# Shaping a nanobody against a DUF5615 protein

A glutamate projects from a helix of the target, a bacterial DUF5615 domain-containing protein, into the starting nanobody's CDR2 loop. Nearby, CDR3 pairs with a target strand through backbone hydrogen bonds. All structures and binding effects here are computed, with nothing measured in a laboratory.

Target sequence: MKFLVDAQLPRNVALILQSAGYDTIHTKDLPNRNATTDEEINTISIQESRIVISKDSDFFDSFIISQQPYKLLQVTTGNIKNTELEAIFIKNLPQLIELFQQYSVIEMSRDTIIVHQ

Starting nanobody: DVQLVESGGGLVQAGGSLRLSCAASGFTFSNDAMYWGRQAPGKGREWVSGISWSGTVAAYASSVKGRFTISRDNAKNTLYLQMNNLKPEDTALYYCARVPLKDGIIDLNWEDHWGQGTQVTVSS

Predicted starting complex, target first:
């Protein structure tokens, strides 16, 4: 199971996933870094079977319209500290991993996980 | 009625081991992810560990990673926490909690559905 973490999320989210044993890249690790387009992210997601993790609702819209990215974790935690966001990822990783074996679009807020597709 | 009953706590010396159990009833145990939490005297509740409903994926707080192991037996409706190399700072009341998936939604306010707890006291 592989991931791609969007630039709007901290690099430490990618490190948490890597430490748990999942092949994970952050957009800052890509050639265009923070200038990486949504189209580039979607292309990498499809080609490498990487679950995109993003706060940007545009990926949710593109999944509905064109079935890109490969799979999506939509983060809707709002404006919280990076350490709080990282703790939410650690706590919920077991459920997220098992959900992504069956589902393609999942939303995570501070208070809920919602399975969309 | 949902019930969660923790056991296996006690007094242990630093460096020792304990195994906690959480007996579950009143719901389909294998449908729910499960957490262990703890509360030390005069402190807030702390998430310790979580395990997926199948038992195949686990996560740990940094303070316990490498020392504690969460597991579950879905045939016996029981959750476990193996605690090794215990430290005085592990002294707390330990609780289990369920994290259900209902109608495509997981409510992350796990502290609303927890057992009575089992006391762990680690002496130096």
């Amino acid at each position: 199971m592989k991931f791609l973490v969007d630039a709007q999320l901290p690099r430490n989210v990618a490190l948490i996933l890597q430490s748990a044993g999942y092949d994970t890249i952050h957009t800052k690790d890509l050639p265009n870094r923070n200038a990486t387009t949504d189209e580039e992210i979607n292309t990498i997601s499809i080609q490498e079977s990487r679950i995109v993790i993003s706060k940007d609702s545009d990926f949710f819209d593109s999944f509905i319209i064109s079935q890109q990215p490969y799979k999506l974790l939509q983060v809707t935690t709002g404006n919280i500290k990076n350490t709080e966001l990282e703790a939410i990822f650690i706590k919920n990783l077991p459920q997220l991993i098992e959900l992504f074996q069956q589902y393609s679009v999942i939303e995570m807020s501070r208070d809920t996980i919602i399975v969309h597709q | 009625d949902v019930q969660l009953v923790e056991s296996g706590g006690g007094l242990v010396q630093a460096g020792g081991s304990l195994r906690l159990s959480c007996a579950a009833s009143g719901f389909t145990f294998s449908n729910d992810a499960m957490y262990w939490g703890r509360q030390a005297p005069g402190k807030g509740r702390e998430w310790v560990s979580g395990i997926s409903w199948s038992g195949t994926v686990a996560a740990y707080a940094s303070s316990v990673k490498g020392r504690f192991t969460i597991s579950r037996d879905n045939a016996k409706n029981t959750l476990y926490l193996q605690m090794n190399n215990l430290k005085p700072e592990d002294t707390a009341l330990y609780y289990c909690a369920r994290v259900p998936l209902k109608d495509g939604i997981i409510d992350l306010n796990w502290e609303d559905h927890w057992g009575q707890g089992t006391q762990v006291t680690v002496s130096s």

Numbering runs sequentially along each chain, without an antibody scheme. Each trial alters the working design, the best nanobody so far, and is compared with it.

## Trial 1

Problem: What follows from W to R at position 53, where tryptophan rests against target Q95, E98 and L99?

Solution: A large predicted loss. Arginine forms a salt bridge with target E98, but the ring's packing disappears, as do binder Y35's hydrogen bonds to target K91 and N92. Charge pairing apparently cannot replace a broad aromatic surface.

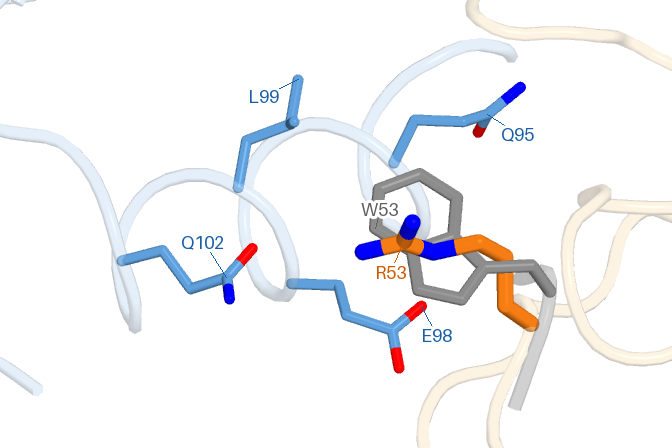
W to R at position 53 near target Q95, E98 and L99, with the old side chain gray, the new orange and target residues blue. Here and below, any dashes link polar atoms that lie close in one sampled model; the discussion ignores those that don't recur across predictions.

## Trial 2

Problem: Binder G50 grazes target P94, while W53 covers target Q95, E98 and L99. How do G to W at position 50 and W to L at position 53 fare?

Solution: The predicted loss is large, and the nanobody cannot be placed reliably. Crowding at 50 or reduced packing at 53 could be responsible.

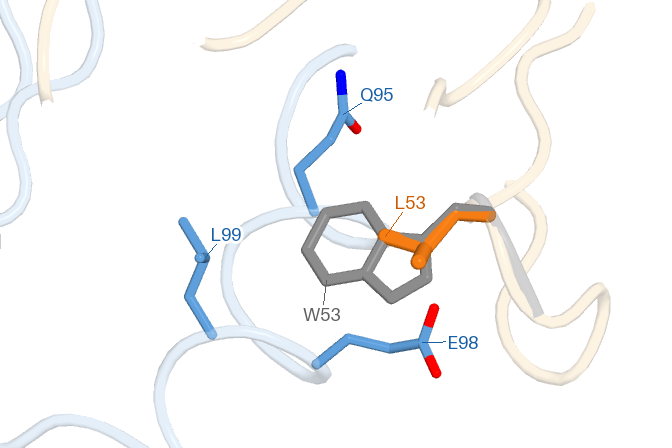
W to L at position 53, overlaid on the earlier pose beside target Q95, E98 and L99.

## Trial 3

Problem: Binder V57 touches target P94 and I97, and binder G104 pairs backbones with target V115. What about V to A at position 57 with G to N at position 104?

Solution: Predicted binding is essentially unchanged, so the working design stays. Alanine loses target I97, while asparagine adds packing against V115, possibly in compensation.

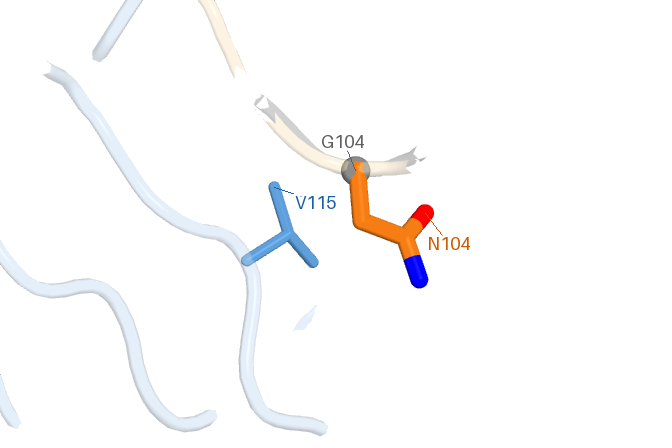
G to N at position 104 beside target V115.

## Trial 4

Problem: What comes of V to Y at position 57, I to M at position 105 and L to V at position 108? On the target, valine meets P94 and I97, isoleucine meets T112, and leucine spans N92 and D111 through I113.

Solution: Together they bring a large predicted loss. Tyrosine adds target E98 and methionine keeps T112, but the shorter valine gives up N92 and T112. An underfilled space between helix and strand may contribute.

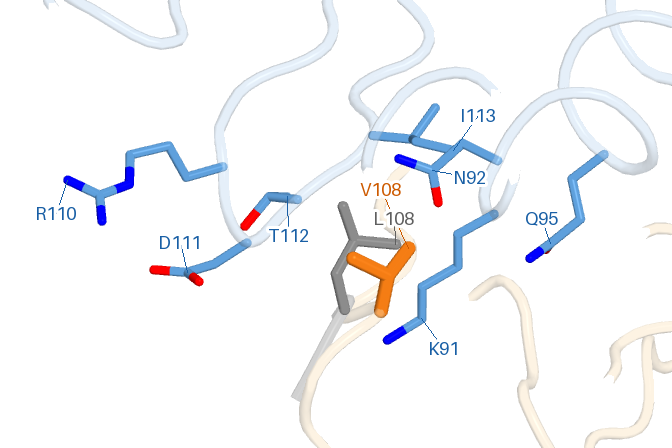
L to V at position 108 among target N92, D111, T112 and I113.

## Trial 5

Problem: Binder A33 touches target Q95, and binder G104 offers target V115 only a backbone hydrogen bond. What do A to S at position 33 and G to Y at position 104 do?

Solution: They yield a predicted gain and enter the working design. Serine still touches target Q95, while tyrosine retains the backbone bond and lies against target Y103 and V115. That added surface plausibly helps, though neither substitution is tested alone.

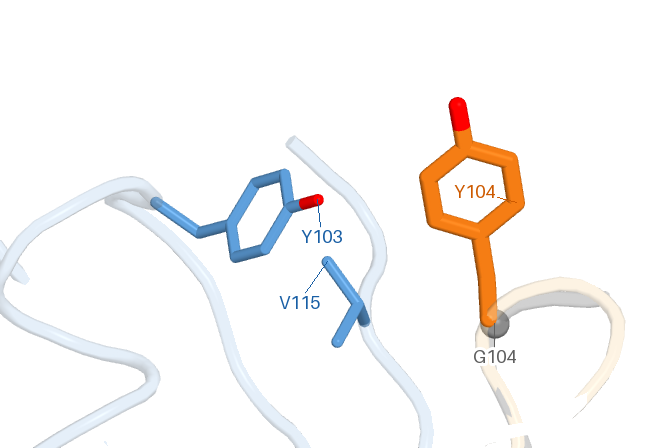
G to Y at position 104 beside target Y103 and V115.

## Trial 6

Problem: How does the design respond to Y to R at position 35, S to N at position 52 and I to F at position 106? On the target, tyrosine contacts K91, N92 and Q95, serine contacts P94 and E98, and isoleucine contacts Q95 and I113.

Solution: With a large predicted loss. No dependable pose emerges, so contacts cannot explain the result.

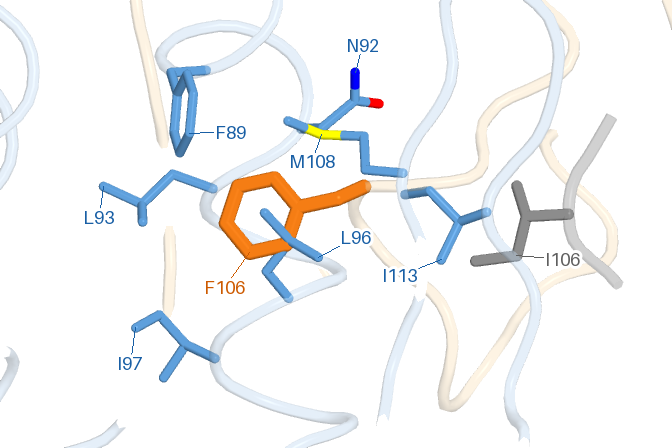
I to F at position 106, overlaid on the earlier pose near target N92, L96 and I113.

## Trial 7

Problem: What happens with W to F at position 53, V to Y at position 57 and A to D at position 58? Tryptophan covers target Q95, E98 and L99, valine meets P94 and I97, and alanine skims P94.

Solution: A large loss is predicted. Phenylalanine reaches only target E98, tyrosine adds a hydrogen bond to target Q101, and aspartate remains peripheral. The smaller ring at 53 is one plausible cause.

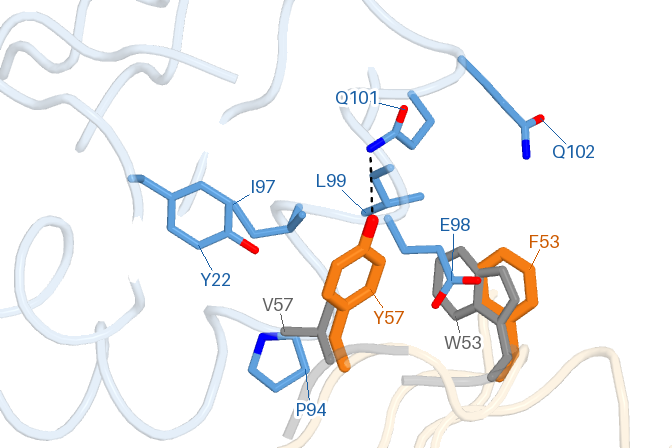
V to Y at position 57 and W to F at position 53 near target P94, I97, E98 and Q101.

## Trial 8

Problem: Binder S54 hydrogen-bonds to target E98 through both backbone and side chain. What does S to N at position 54 change?

Solution: This substitution alone causes a large predicted loss. Asparagine's side chain bonds to target E98, but the backbone bond goes, and binder W53 leaves target Q95. The loop probably needs a compact residue to close around the glutamate.

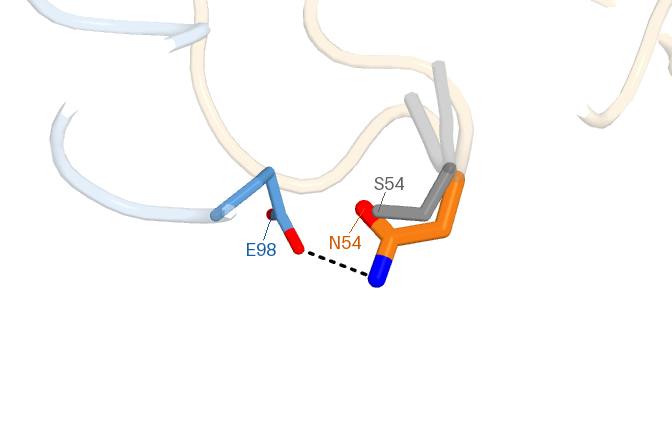
S to N at position 54 beside target E98.

## Trial 9

Problem: Where do S to F at position 33, A to S at position 59 and I to L at position 105 lead? Beforehand, serine touches target Q95, alanine touches I90 and P94, and isoleucine touches T112.

Solution: To a predicted loss. Phenylalanine adds target P94, serine bonds to the backbone of I90 and K91, and leucine adds I114. However, binder W53 loses target Q95 and binder T56 loses its bond to target E98, suggesting that the additions disturb CDR2.

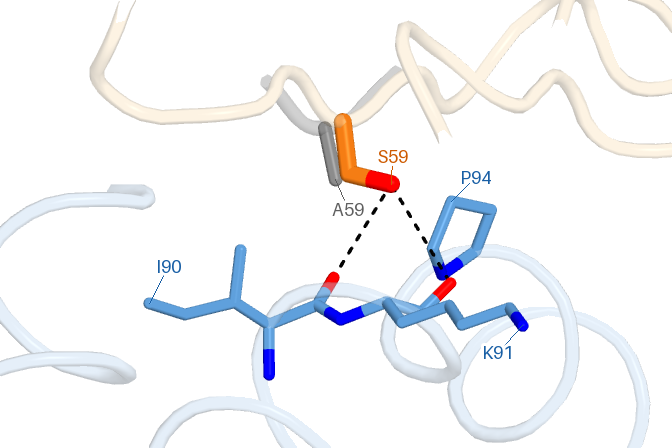
A to S at position 59 beside target I90, K91 and P94.

## Trial 10

Problem: Binder S52 sits against target P94 and hydrogen-bonds to E98. What results from S to G at position 52?

Solution: A predicted gain, and glycine is carried forward. It scarcely contacts the target, and binder Y35 loses its contacts too, but binder W53 regains a backbone bond to target E98 that vanishes in trial 5. Glycine may let the loop settle around the carboxylate, though the contacts give only a partial explanation.

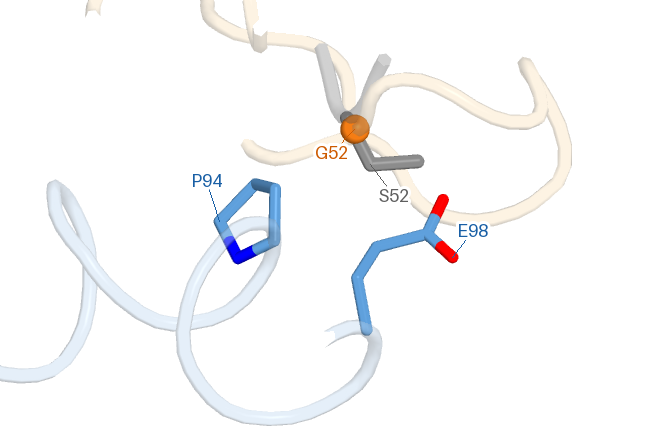
S to G at position 52 beside target P94 and E98.

## Trial 11

Problem: What is the effect of D to E at position 32, L to F at position 101 and I to T at position 105? Aspartate has no lasting target contact, leucine brushes target L99 and V115, and isoleucine touches T112.

Solution: The working design takes all three, with a predicted gain. Phenylalanine nestles against target L99, Y103 and V115, while glutamate stays unengaged and threonine keeps T112. Better coverage of the hydrophobic patch is the likeliest reason, although it is not isolated.

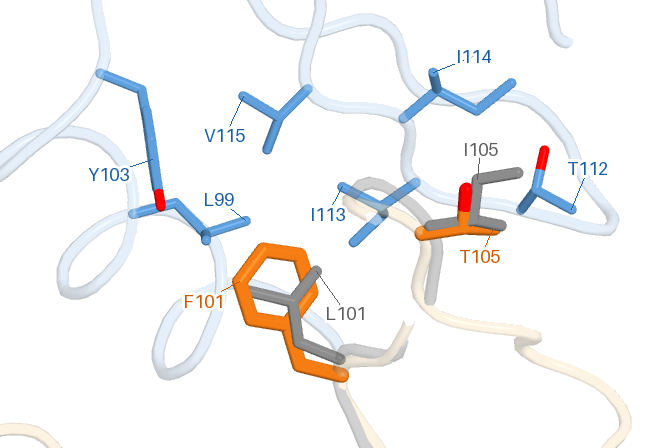
I to T at position 105 and L to F at position 101 near target L99, Y103, T112 and V115.

## Trial 12

Problem: Binder W53 lies against target E98 and L99, and binder Y104 against target Y103 and V115. How do W to R at position 53 and Y to G at position 104 perform?

Solution: They produce a large predicted loss, with no trustworthy placement. Removing both rings probably strips packing from CDR2 and CDR3 at once.

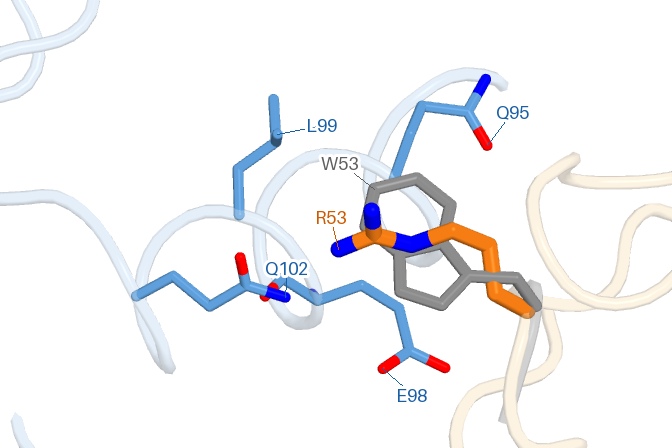
W to R at position 53, overlaid on the earlier pose beside target Q95, E98 and L99.

## Trial 13

Problem: Binder T56 now just grazes target E98. What follows T to N at position 56?

Solution: The prediction holds about level, and threonine stays. Asparagine is similarly detached, which suggests why this polar exchange matters little.

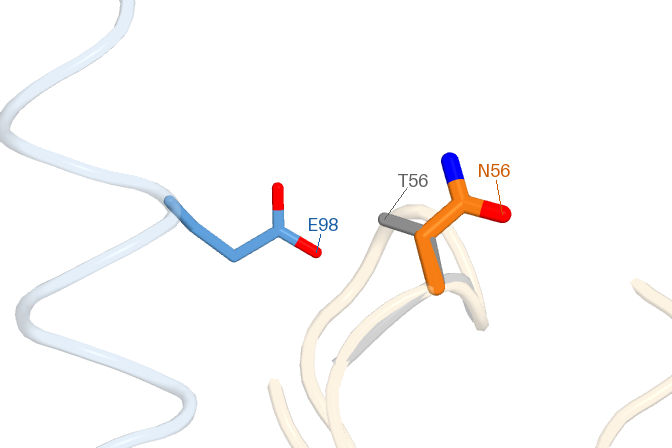
T to N at position 56 beside target E98.

## Trial 14

Problem: Binder S33 now hydrogen-bonds to target Q95, while binder I51 hardly reaches target P94. What about S to R at position 33 with I to D at position 51?

Solution: The pair incurs a large predicted loss. Both positions keep their contacts, but binder W47 and A59 lose target I90. Arginine's bulk may shift the nanobody, or aspartate may unsettle a normally inward-facing hydrophobic position.

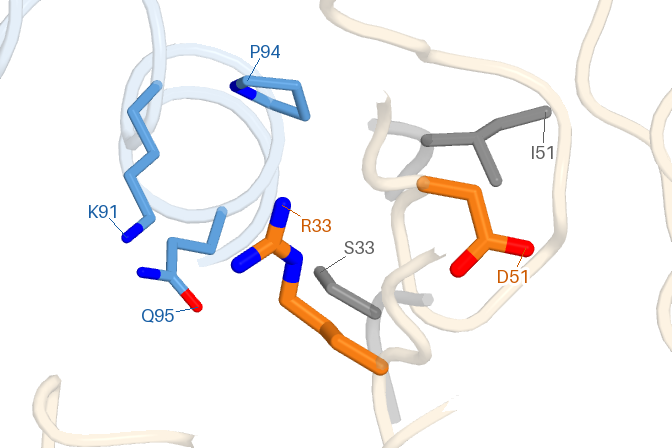
S to R at position 33 and I to D at position 51 near target K91, P94 and Q95.

## Trial 15

Problem: How does S to H at position 33 fare, where serine touches and bonds to target Q95?

Solution: The outcome is a large predicted loss. Histidine still touches target Q95 but bonds to E98 instead, and binder A59 loses target I90. The ring seems too bulky for close seating against the helix.

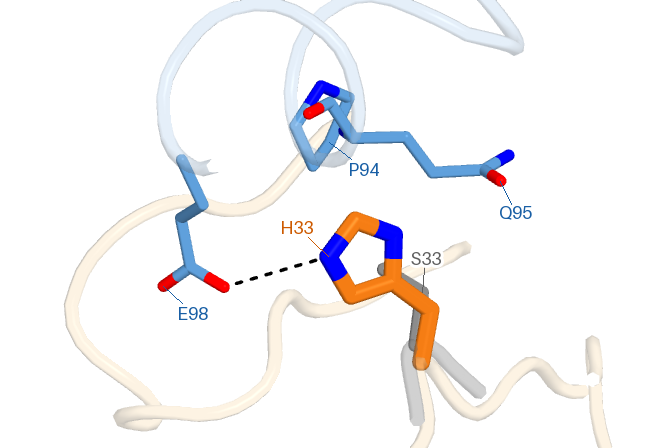
S to H at position 33 near target P94, Q95 and E98.

## Trial 16

Problem: Binder S33 bonds to target Q95, and binder Y104 covers target Y103 and V115. What do S to N at position 33 and Y to R at position 104 bring?

Solution: A large predicted loss follows. Asparagine preserves the bond to target Q95, but arginine loses target Y103, and binder W47 loses target I90. Missing aromatic packing, extra bulk at 33, or both could account for it.

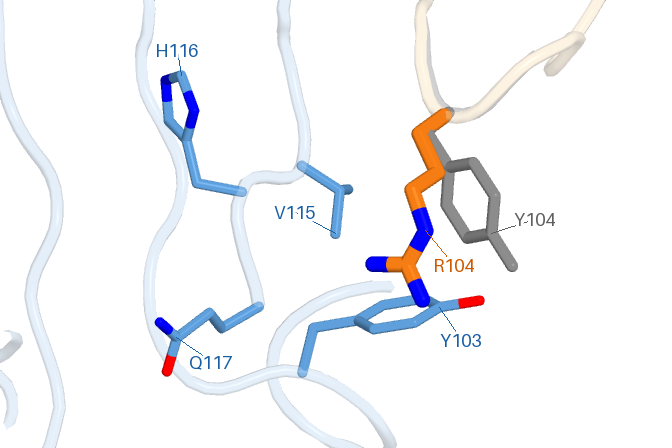
Y to R at position 104 near target Y103 and V115.

## What this target wants

The best design comes from trial 11 and shows a large predicted gain over the start, with a confidently modelled interface. Its new residues are E32, S33, G52, F101, Y104 and T105.

Final nanobody: DVQLVESGGGLVQAGGSLRLSCAASGFTFSNESMYWGRQAPGKGREWVSGIGWSGTVAAYASSVKGRFTISRDNAKNTLYLQMNNLKPEDTALYYCARVPFKDYTIDLNWEDHWGQGTQVTVSS

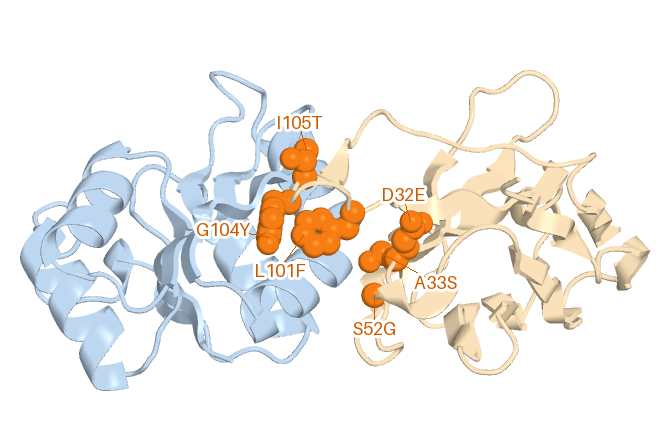
The final complex, with the target pale blue, the binder pale orange and side chains that differ from the start as orange spheres.

Around target Q95 and E98, the predictions favor tryptophan at binder position 53 among small neighbors: glycine at 52 and serine at 33 and 54. Binder W47, V57 and A59 supply nonpolar cover for target I90, P94 and I97.

Along the target strand, they favor backbone pairing through binder positions 104, 106 and 108, with isoleucine and leucine retained at the latter two. Aromatic rings at 101 and 104 cover the patch formed by target L99, Y103 and V115, although each arrives alongside other substitutions.

The predictions disfavor bulk at binder positions 33 and 54 and replacing W53. Combinations that shorten L108, remove Y104's ring or put charge at 35 or 51 also fare poorly. Close fit appears to matter more here than an extra hydrogen bond or salt bridge.